# Minibinder design against a MoaD/ThiS family protein from Actinomycetota

Target sequence: MARVSVKLPVGMTTADGRREVECDAATVGEALEQAVVVEPRLKPRIFRDDGRMWAGVFLNGRNINAREGLATVLEDGDTMKVVPPISGG

Starting binder: DKKRKYRINIKEIPVGTPTIYNFDFRSDKGDRLRFSITVEGDTILAPKLSSSSKGQDRVIDIAEEVIMAALTAGRPLDVDSIKRRVLDKLNQ

Computed backbone of the complex, before any changes:
């Protein structure tokens, strides 16, 4: 378990006005699930209806696809940023 | 602020790795913000402020998100595309 922050997409804030959600999780995937509980509007921005992740997720500035994806292990103080897909046309 | 007009000048440091994008944000209301975003491969470094001014954190966040989205999609980063997308987001 690690204490991490998940920064919300631009234009989204929590009910108390924060741009991030703090989570205790072992992996990126667990942190995202906790963030969705806190901010349900995140779910369609991160996951498709079939459960596939279509958002970009950066851990300390590095795309998790260059690591273990959702299974990437977290450390205390890690910061995650969620980047919803922008229609690229 | 939604009626404010924005312009952003972006300068890419000459070809190489890492690539540095220097942003010079200005508004028609006199706001001025300068910062840089550095990209090394698929890693984006924390933005660095070049001048001391009142932060438009939204502007910095938008610029970062635009670059991250391009990296996620595997699209080439180019200044004109970044500028257009940043301005589009600012006008929402």
């Amino acid at each position: 378990m690690a204490r991490v922050s998940v920064k919300l997409p631009v234009g989204m804030t929590t009910a108390d006005g924060r741009r991030e959600v703090e989570c205790d999780a072992a992996t990126v995937g667990e942190a995202l699930e906790q963030a969705v509980v806190v901010e349900p509007r995140l779910k369609p921005r991160i996951f498709r209806d079939d459960g596939r992740m279509w958002a970009g997720v950066f851990l300390n500035g590095r795309n998790i696809n260059a690591r273990e994806g959702l299974a990437t292990v977290l450390e205390d103080g890690d910061t995650m940023k969620v980047v919803p897909p922008i229609s690229g046309g | 602020d939604k009626k404010r007009k924005y312009r952003i000048n972006i300068k890419e440091i000459p070809v190489g790795t890492p690539t540095i994008y220097n942003f010079d944000f200005r508004s028609d209301k006199g706001d001025r913000l300068r910062f840089s975003i550095t990209v090394e491969g698929d890693t984006i470094l924390a933005p660095k402020l070049s001048s001391s001014s009142k932060g438009q954190d939204r502007v910095i966040d938008i610029a970062e998100e635009v670059i991250m989205a391009a990296l996620t999609a595997g699209r080439p980063l180019d200044v004109d595309s970044i500028k257009r997308r940043v301005l589009d987001k600012l006008n929402q």

All structures and binding effects here are computed predictions, not experimental measurements.

## Pro47Glu/Ile62Thr/Ala70Met

Under Pro47Glu/Ile62Thr/Ala70Met, the interface is predicted to be neither stronger nor weaker, so the starting binder remains the current lead. In the binder's first helix, the smaller Thr62 loosens the packing Ile62 had on the target's Val10, while Met70 just reaches the target's Ile86. Loop position 47 makes no lasting contact either way.

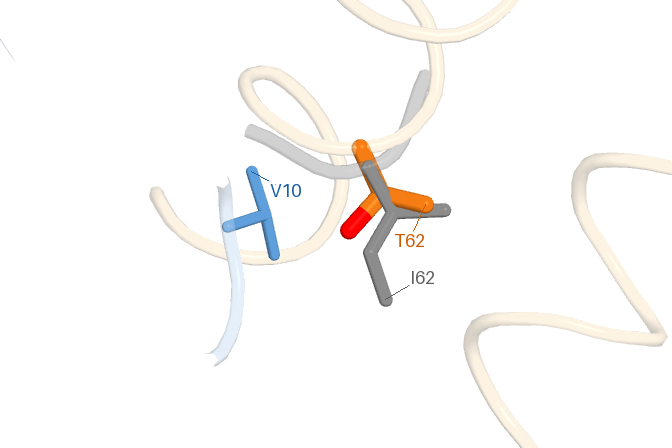
Ile62Thr beside the target's Val10, with the old side chain gray, the new one orange and target residues blue. Dashes in these pictures mark polar contacts in a single prediction; the discussion ignores those that don't recur across predictions.

## Ile44Gln

The Ile44Gln variant's computed affinity falls far below the current lead's. The binder's Ile44, in a loop, packs against the target's Phe58 and Gly61 and forms a backbone hydrogen bond with Gly61. With glutamine there is no reliable bound structure, which suggests that a longer, polar side chain suits this nonpolar spot poorly.

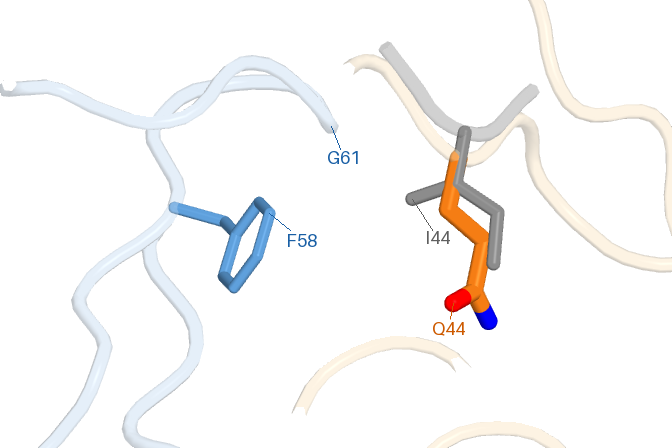
Ile44Gln with the target's Phe58 and Gly61.

## Thr43Gly/Met68Tyr/Arg85Gln

Relative to the current lead, Thr43Gly/Met68Tyr/Arg85Gln is predicted to bind worse. Tyr68, in the first helix, keeps methionine's contacts with the target's Phe58, Lys81 and Val83 and adds Gly61. However, removing the side chain at loop position 43 weakens packing on that same glycine, and the binder's Leu71 leaves Phe58. Gln85 only grazes the target. New salt bridges elsewhere apparently do not compensate.

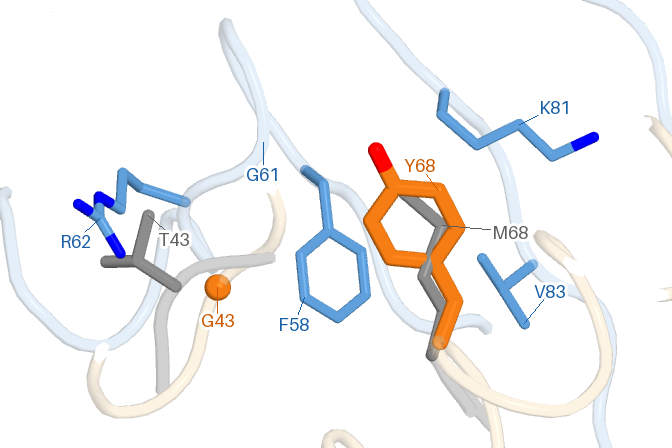
Met68Tyr and Thr43Gly with the target's Phe58, Gly61, Arg62, Lys81 and Val83.

## Arg85His

With Arg85His, the modelled interface is about as strong as before, and the swap is not kept. In the binder's second helix, histidine rests on the target's Ile86, which arginine only brushed. The salt bridge to the target's Lys81 passes from the binder's Glu64 to Glu65.

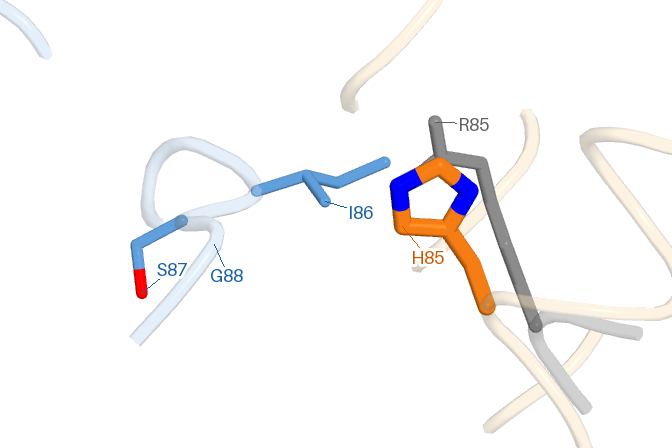
Arg85His near the target's Ile86, Ser87 and Gly88.

## Ile62Trp/Met68Trp/Ala69Phe

In silico, affinity drops sharply with Ile62Trp/Met68Trp/Ala69Phe, and the complex cannot be modelled with confidence. The original side chains all pack against the target: Ile62 on Val10, Met68 on Phe58, Lys81 and Val83, and Ala69 on Ile86. Three large aromatics plausibly overcrowd this helix face.

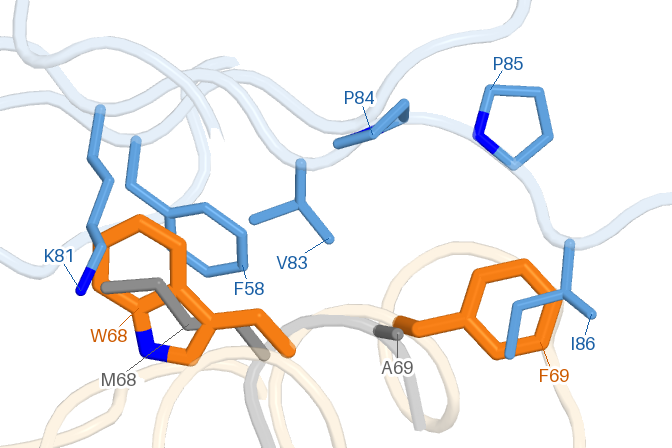
Met68Trp and Ala69Phe with the target's Phe58, Lys81, Val83 and Ile86.

## Asp42Asn

Asp42Asn is expected to bind far worse than the current lead, with no dependable placement on the target. The binder's loop residue Asp42 only lightly touches the target around Arg62, Asn63 and Ala66, and these contacts do not explain so large an effect.

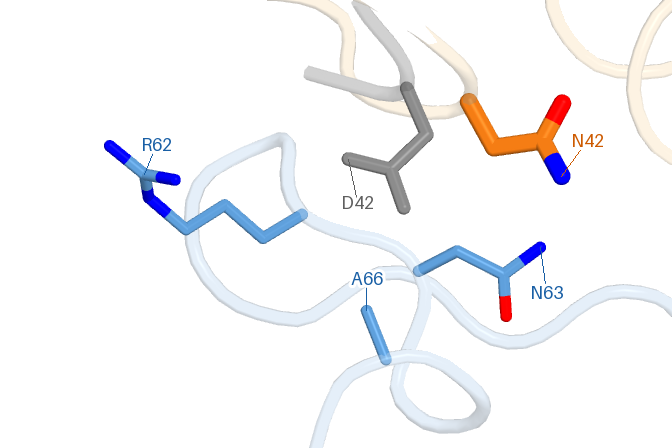
Asp42Asn beside the target's Arg62, Asn63 and Ala66.

## Ile44His/Met68Asp/Ala69Phe

Under Ile44His/Met68Asp/Ala69Phe, the predicted interface becomes much weaker and its geometry uncertain. Both Ile44 and Met68 packed on the target's Phe58, and both give way to polar residues. Burying aspartate there is likely costly, although the added bulk at 69 could also matter.

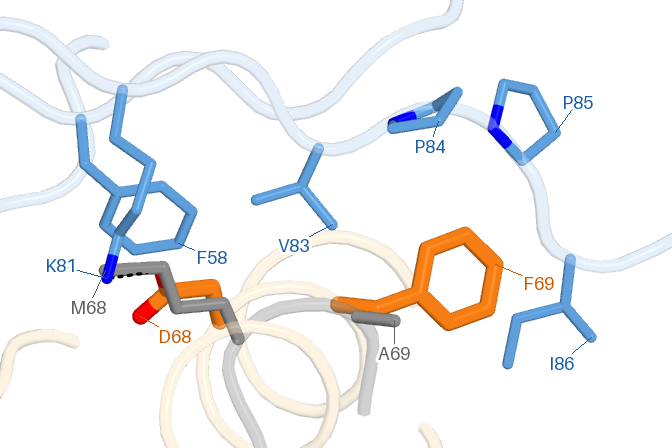
Met68Asp and Ala69Phe with the target's Phe58, Lys81, Val83 and Ile86.

## Ile44Leu/Arg85Glu/Lys89Val

Computed affinity declines steeply with Ile44Leu/Arg85Glu/Lys89Val, and no credible complex emerges. Arg85 and Lys89 had little or no target contact, so suspicion falls on position 44. Leucine is as hydrophobic as isoleucine but branches farther from the backbone. The charge changes in the second helix cannot be ruled out.

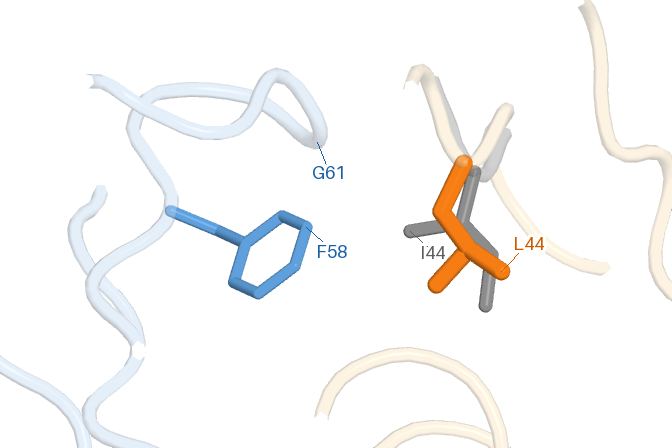
Ile44Leu with the target's Phe58 and Gly61.

## Asp42Asn/Glu64Tyr/Arg75Tyr

Against the current lead, Asp42Asn/Glu64Tyr/Arg75Tyr is predicted to bind much worse, and its placement is unresolved. Tyr64 cannot form glutamate's salt bridge with the target's Lys81, while the loop residue Arg75 had only skimmed the target's Ile86. Since Asp42Asn alone has a similar effect, this says little about the tyrosines.

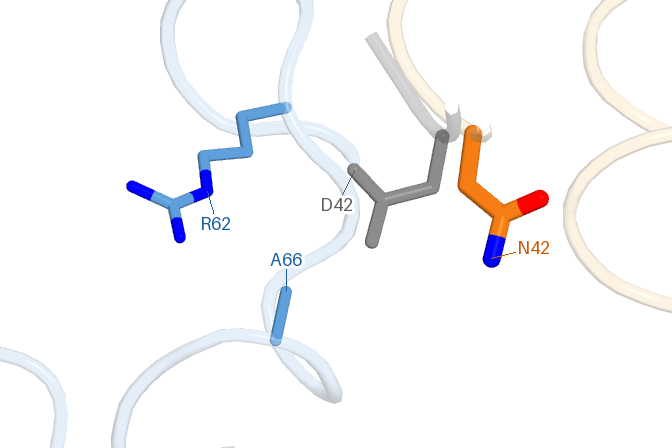
Asp42Asn laid onto the earlier design's pose, near the target's Arg62 and Ala66.

## Ile44Val/Ile62Thr/Ala70Met

Ile44Val/Ile62Thr/Ala70Met is predicted to strengthen the interface and becomes the current lead. Val44 gives up isoleucine's packing but keeps the backbone hydrogen bond to the target's Gly61. Thr62 and Met70 touch the target only lightly. Elsewhere, the binder's Thr72 gains a hydrogen bond to the target's Asn63 and its Ala73 meets Ile86, while its Leu71 leaves Phe58.

The swaps at 62 and 70 were neutral alongside Pro47Glu, which points to valine without isolating it. A compact side chain branched next to the backbone may help the loop sit close.

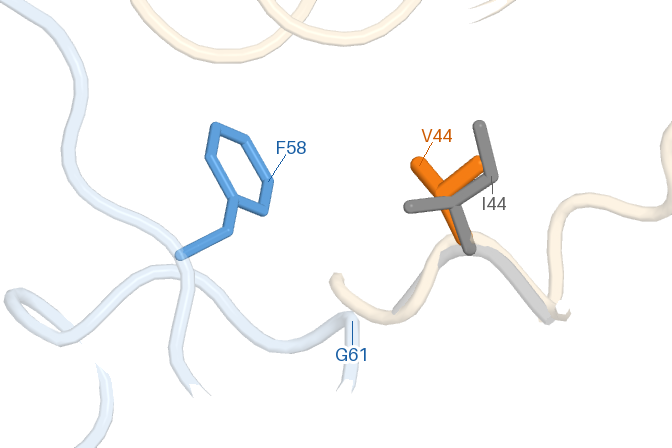
Ile44Val with the target's Phe58 and Gly61.

## Asp42Lys/Glu64Thr/Glu65Ser

Modelled affinity falls heavily with Asp42Lys/Glu64Thr/Glu65Ser, leaving no trustworthy pose. In the current lead, Asp42 pairs with the target's Arg62 and Glu64 with its Lys81. Glu65 hydrogen-bonds to the backbone of the target's Val10 and packs on Val10 and Pro84. Removing these acids and placing lysine near an arginine likely spoils the charge match.

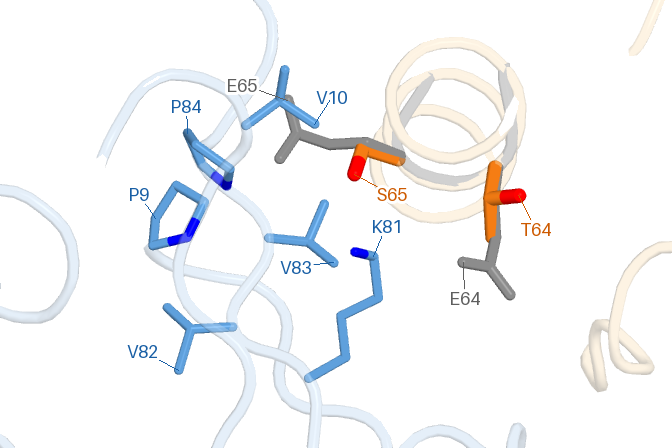
Glu65Ser and Glu64Thr laid onto the earlier design's pose, near the target's Val10, Lys81 and Pro84.

## Ala73Gln

Ala73Gln is predicted to bind better than the current lead and replaces it. In the first helix, alanine touched only the target's Ile86. Glutamine also packs on the target's Pro85 and hydrogen-bonds to the Ile86 backbone. Its length and amide tip appear to suit this C-terminal tail, which offers both nonpolar side chains and accessible backbone.

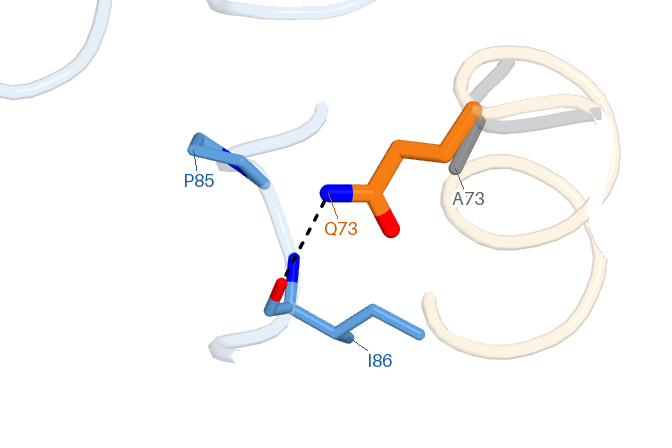
Ala73Gln with the target's Pro85 and Ile86.

## Met70Phe/Arg75Met/Arg85Tyr

Under Met70Phe/Arg75Met/Arg85Tyr, predicted interface strength is essentially unchanged, and the current lead stays. Phe70 and Tyr85 pack on the target's Ile86 as their predecessors did, while Met75 touches it less than arginine did. Extra hydrophobicity around this residue seems to add little.

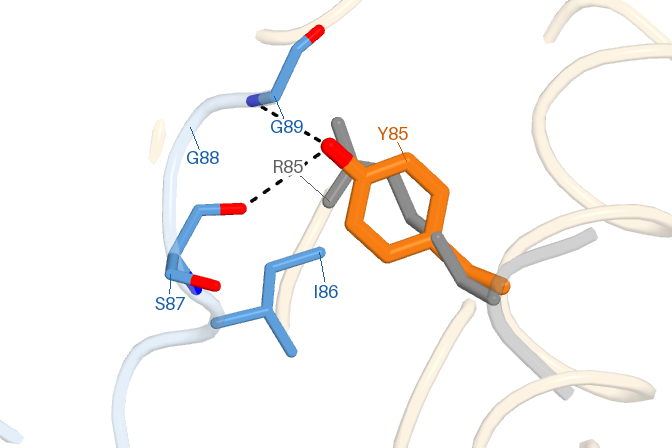
Arg85Tyr near the target's Ile86, Ser87, Gly88 and Gly89.

## Val44Phe/Met68Leu/Ala69Phe

In silico, Val44Phe/Met68Leu/Ala69Phe loses much of its affinity and has no well-defined binding mode. Rings replace small residues facing the target's Gly61 and Ile86, and branched leucine replaces flexible methionine over its Phe58 and Val83. Crowding is plausible, but Ala69Phe always comes with a swap at 68, so their effects cannot be separated.

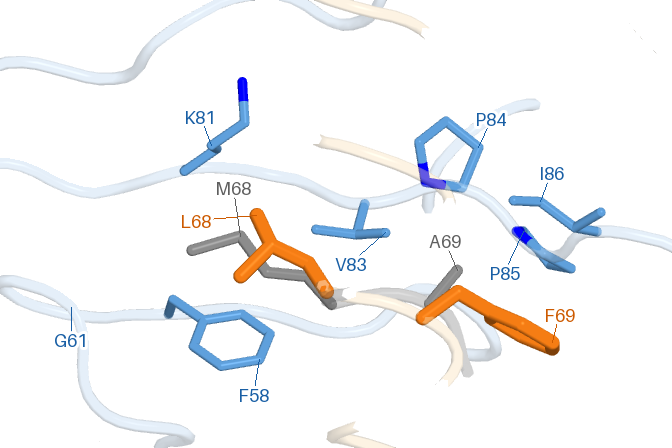
Met68Leu and Ala69Phe with the target's Phe58, Lys81, Val83 and Ile86.

## Asn9Val/Asp42Gln/Arg58His

Relative to the current lead, Asn9Val/Asp42Gln/Arg58His is expected to bind better, and it is carried forward. Gln42 keeps aspartate's backbone hydrogen bond to the target's Asn63 and its packing on Ala66, and adds a further hydrogen bond and packing with Asn63. The binder's Thr72 loses its own bond to Asn63.

Strand position 9 stays clear of the target, and helix position 58 still just brushes the target's Val10. Glutamine's longer reach is thus the likeliest cause, though it is not tested alone. A negative charge at 42 appears dispensable.

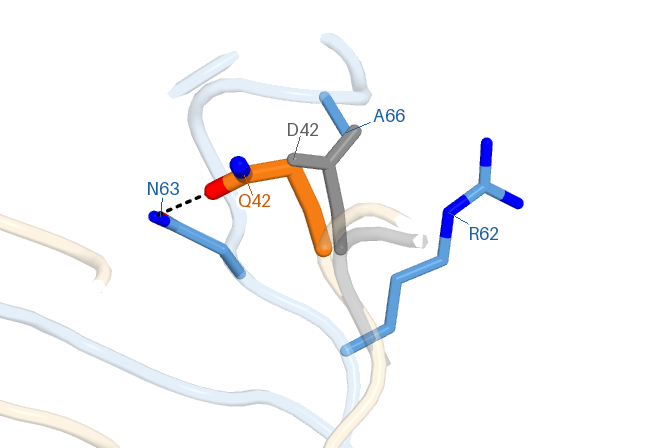
Asp42Gln beside the target's Arg62, Asn63 and Ala66.

## Gln42Asn/Met68Ala/Arg75Asn

Gln42Asn/Met68Ala/Arg75Asn is expected to weaken the interface greatly, and no convincing complex is found. Each swap shortens a side chain that engages the target: Gln42 at Asn63, Met68 on the Phe58 patch, and Arg75, which by now hydrogen-bonds to the backbone of Ile86 and Gly88. Any of these changes could contribute.

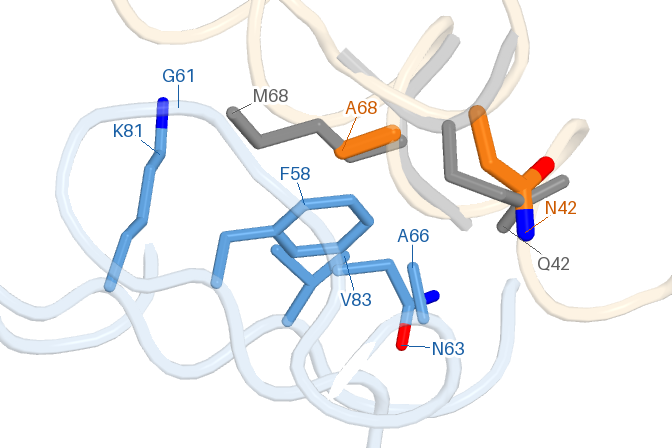
Gln42Asn and Met68Ala with the target's Phe58, Asn63, Ala66, Lys81 and Val83.

## Arg85His on the Gln42 background

Here the computed affinity of Arg85His is again on par with the current lead's, and arginine is retained. Histidine keeps the packing on the target's Ile86 but loses a hydrogen bond to its Ser87 backbone. The binder's Asp61 also loses its salt bridge with the target's Lys7, and packing on the target's Lys81 thins, at no evident cost.

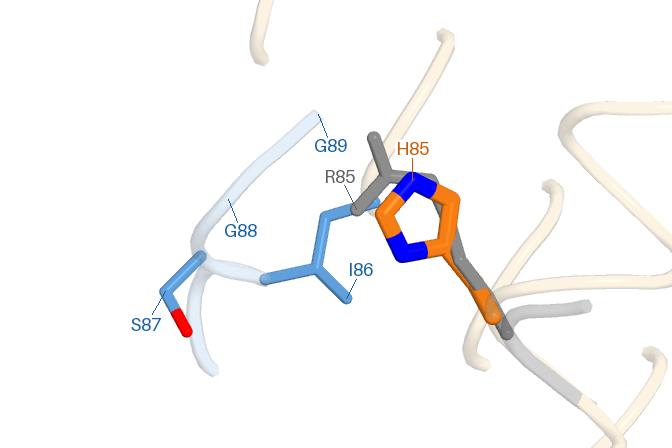
Arg85His near the target's Ile86, Ser87, Gly88 and Gly89.

## Lys5Glu/Ile8Ala/Asp57Glu

Lys5Glu/Ile8Ala/Asp57Glu is predicted to bind about as well as the current lead and is not adopted. These loop, strand and helix positions have no consistent contact with the target before or after the swaps.

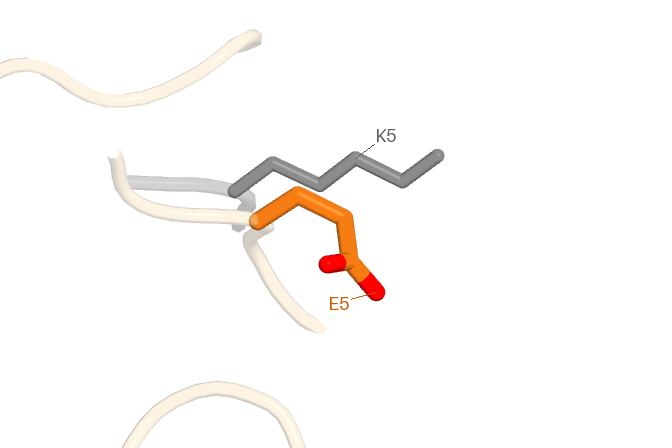
Lys5Glu, with no target residue close enough to be drawn.

## Pro18Ala/Phe25Val/Lys89Met

Under Pro18Ala/Phe25Val/Lys89Met, the predicted interface becomes stronger, and the variant takes over as the current lead. Positions 18 and 25, in the binder's second strand, do not engage the target. Met89, in the second helix, adds only a faint contact with the target's Val10. The contacts do not account for the gain.

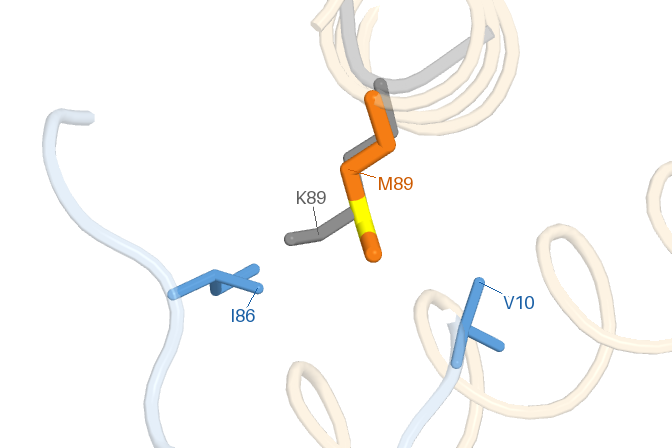
Lys89Met near the target's Val10 and Ile86.

## Final design

The best design is this last variant, predicted to bind far better than the starting binder and with a confidently modelled interface. It carries Asn9Val/Pro18Ala/Phe25Val/Asp42Gln/Ile44Val/Arg58His/Ile62Thr/Ala70Met/Ala73Gln/Lys89Met.

Final sequence: DKKRKYRIVIKEIPVGTATIYNFDVRSDKGDRLRFSITVEGQTVLAPKLSSSSKGQDHVIDTAEEVIMAMLTQGRPLDVDSIKRRVLDMLNQ

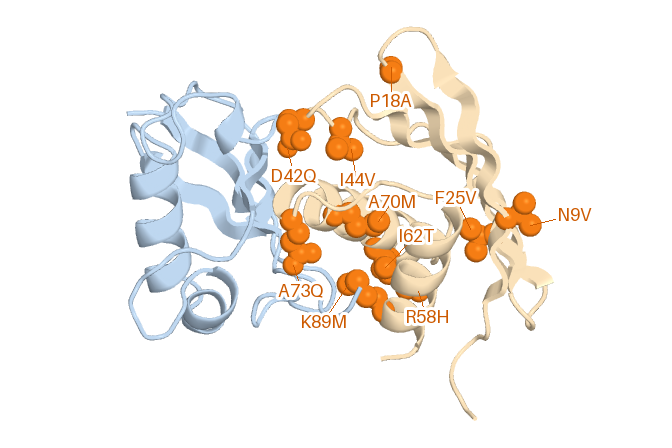
The final complex, with the target pale blue, the binder pale orange and side chains that differ from the start as orange spheres.

## What this target wants from a binder

The predictions favor a binder loop that forms backbone hydrogen bonds with the target's Gly61 and Asn63, using compact valine at 44 and glutamine at 42. Avoid glutamine at 44 and asparagine at 42, each very damaging alone in the models. Leucine, histidine and phenylalanine at 44 appear only in combinations predicted to be much weaker.

On the binder's first helix, the predictions favor Met68 and Leu71 covering the target's Phe58, with Met68 also on Val83, and small Ala69 and Thr72 against the target's Ile86 and Gly56. Every variant replacing Met68 is predicted to be worse, though each carries other swaps. Avoid crowding this face with aromatics or stripping its acids: Asp61 pairs with the target's Lys7 and Arg19, and Glu65 with its Lys81 and Val10 backbone.

At the target's tail, the predictions favor long polar side chains that reach the backbone, with Gln73 the best supported. Arg75 and Arg85 also hydrogen-bond there, but appear more replaceable.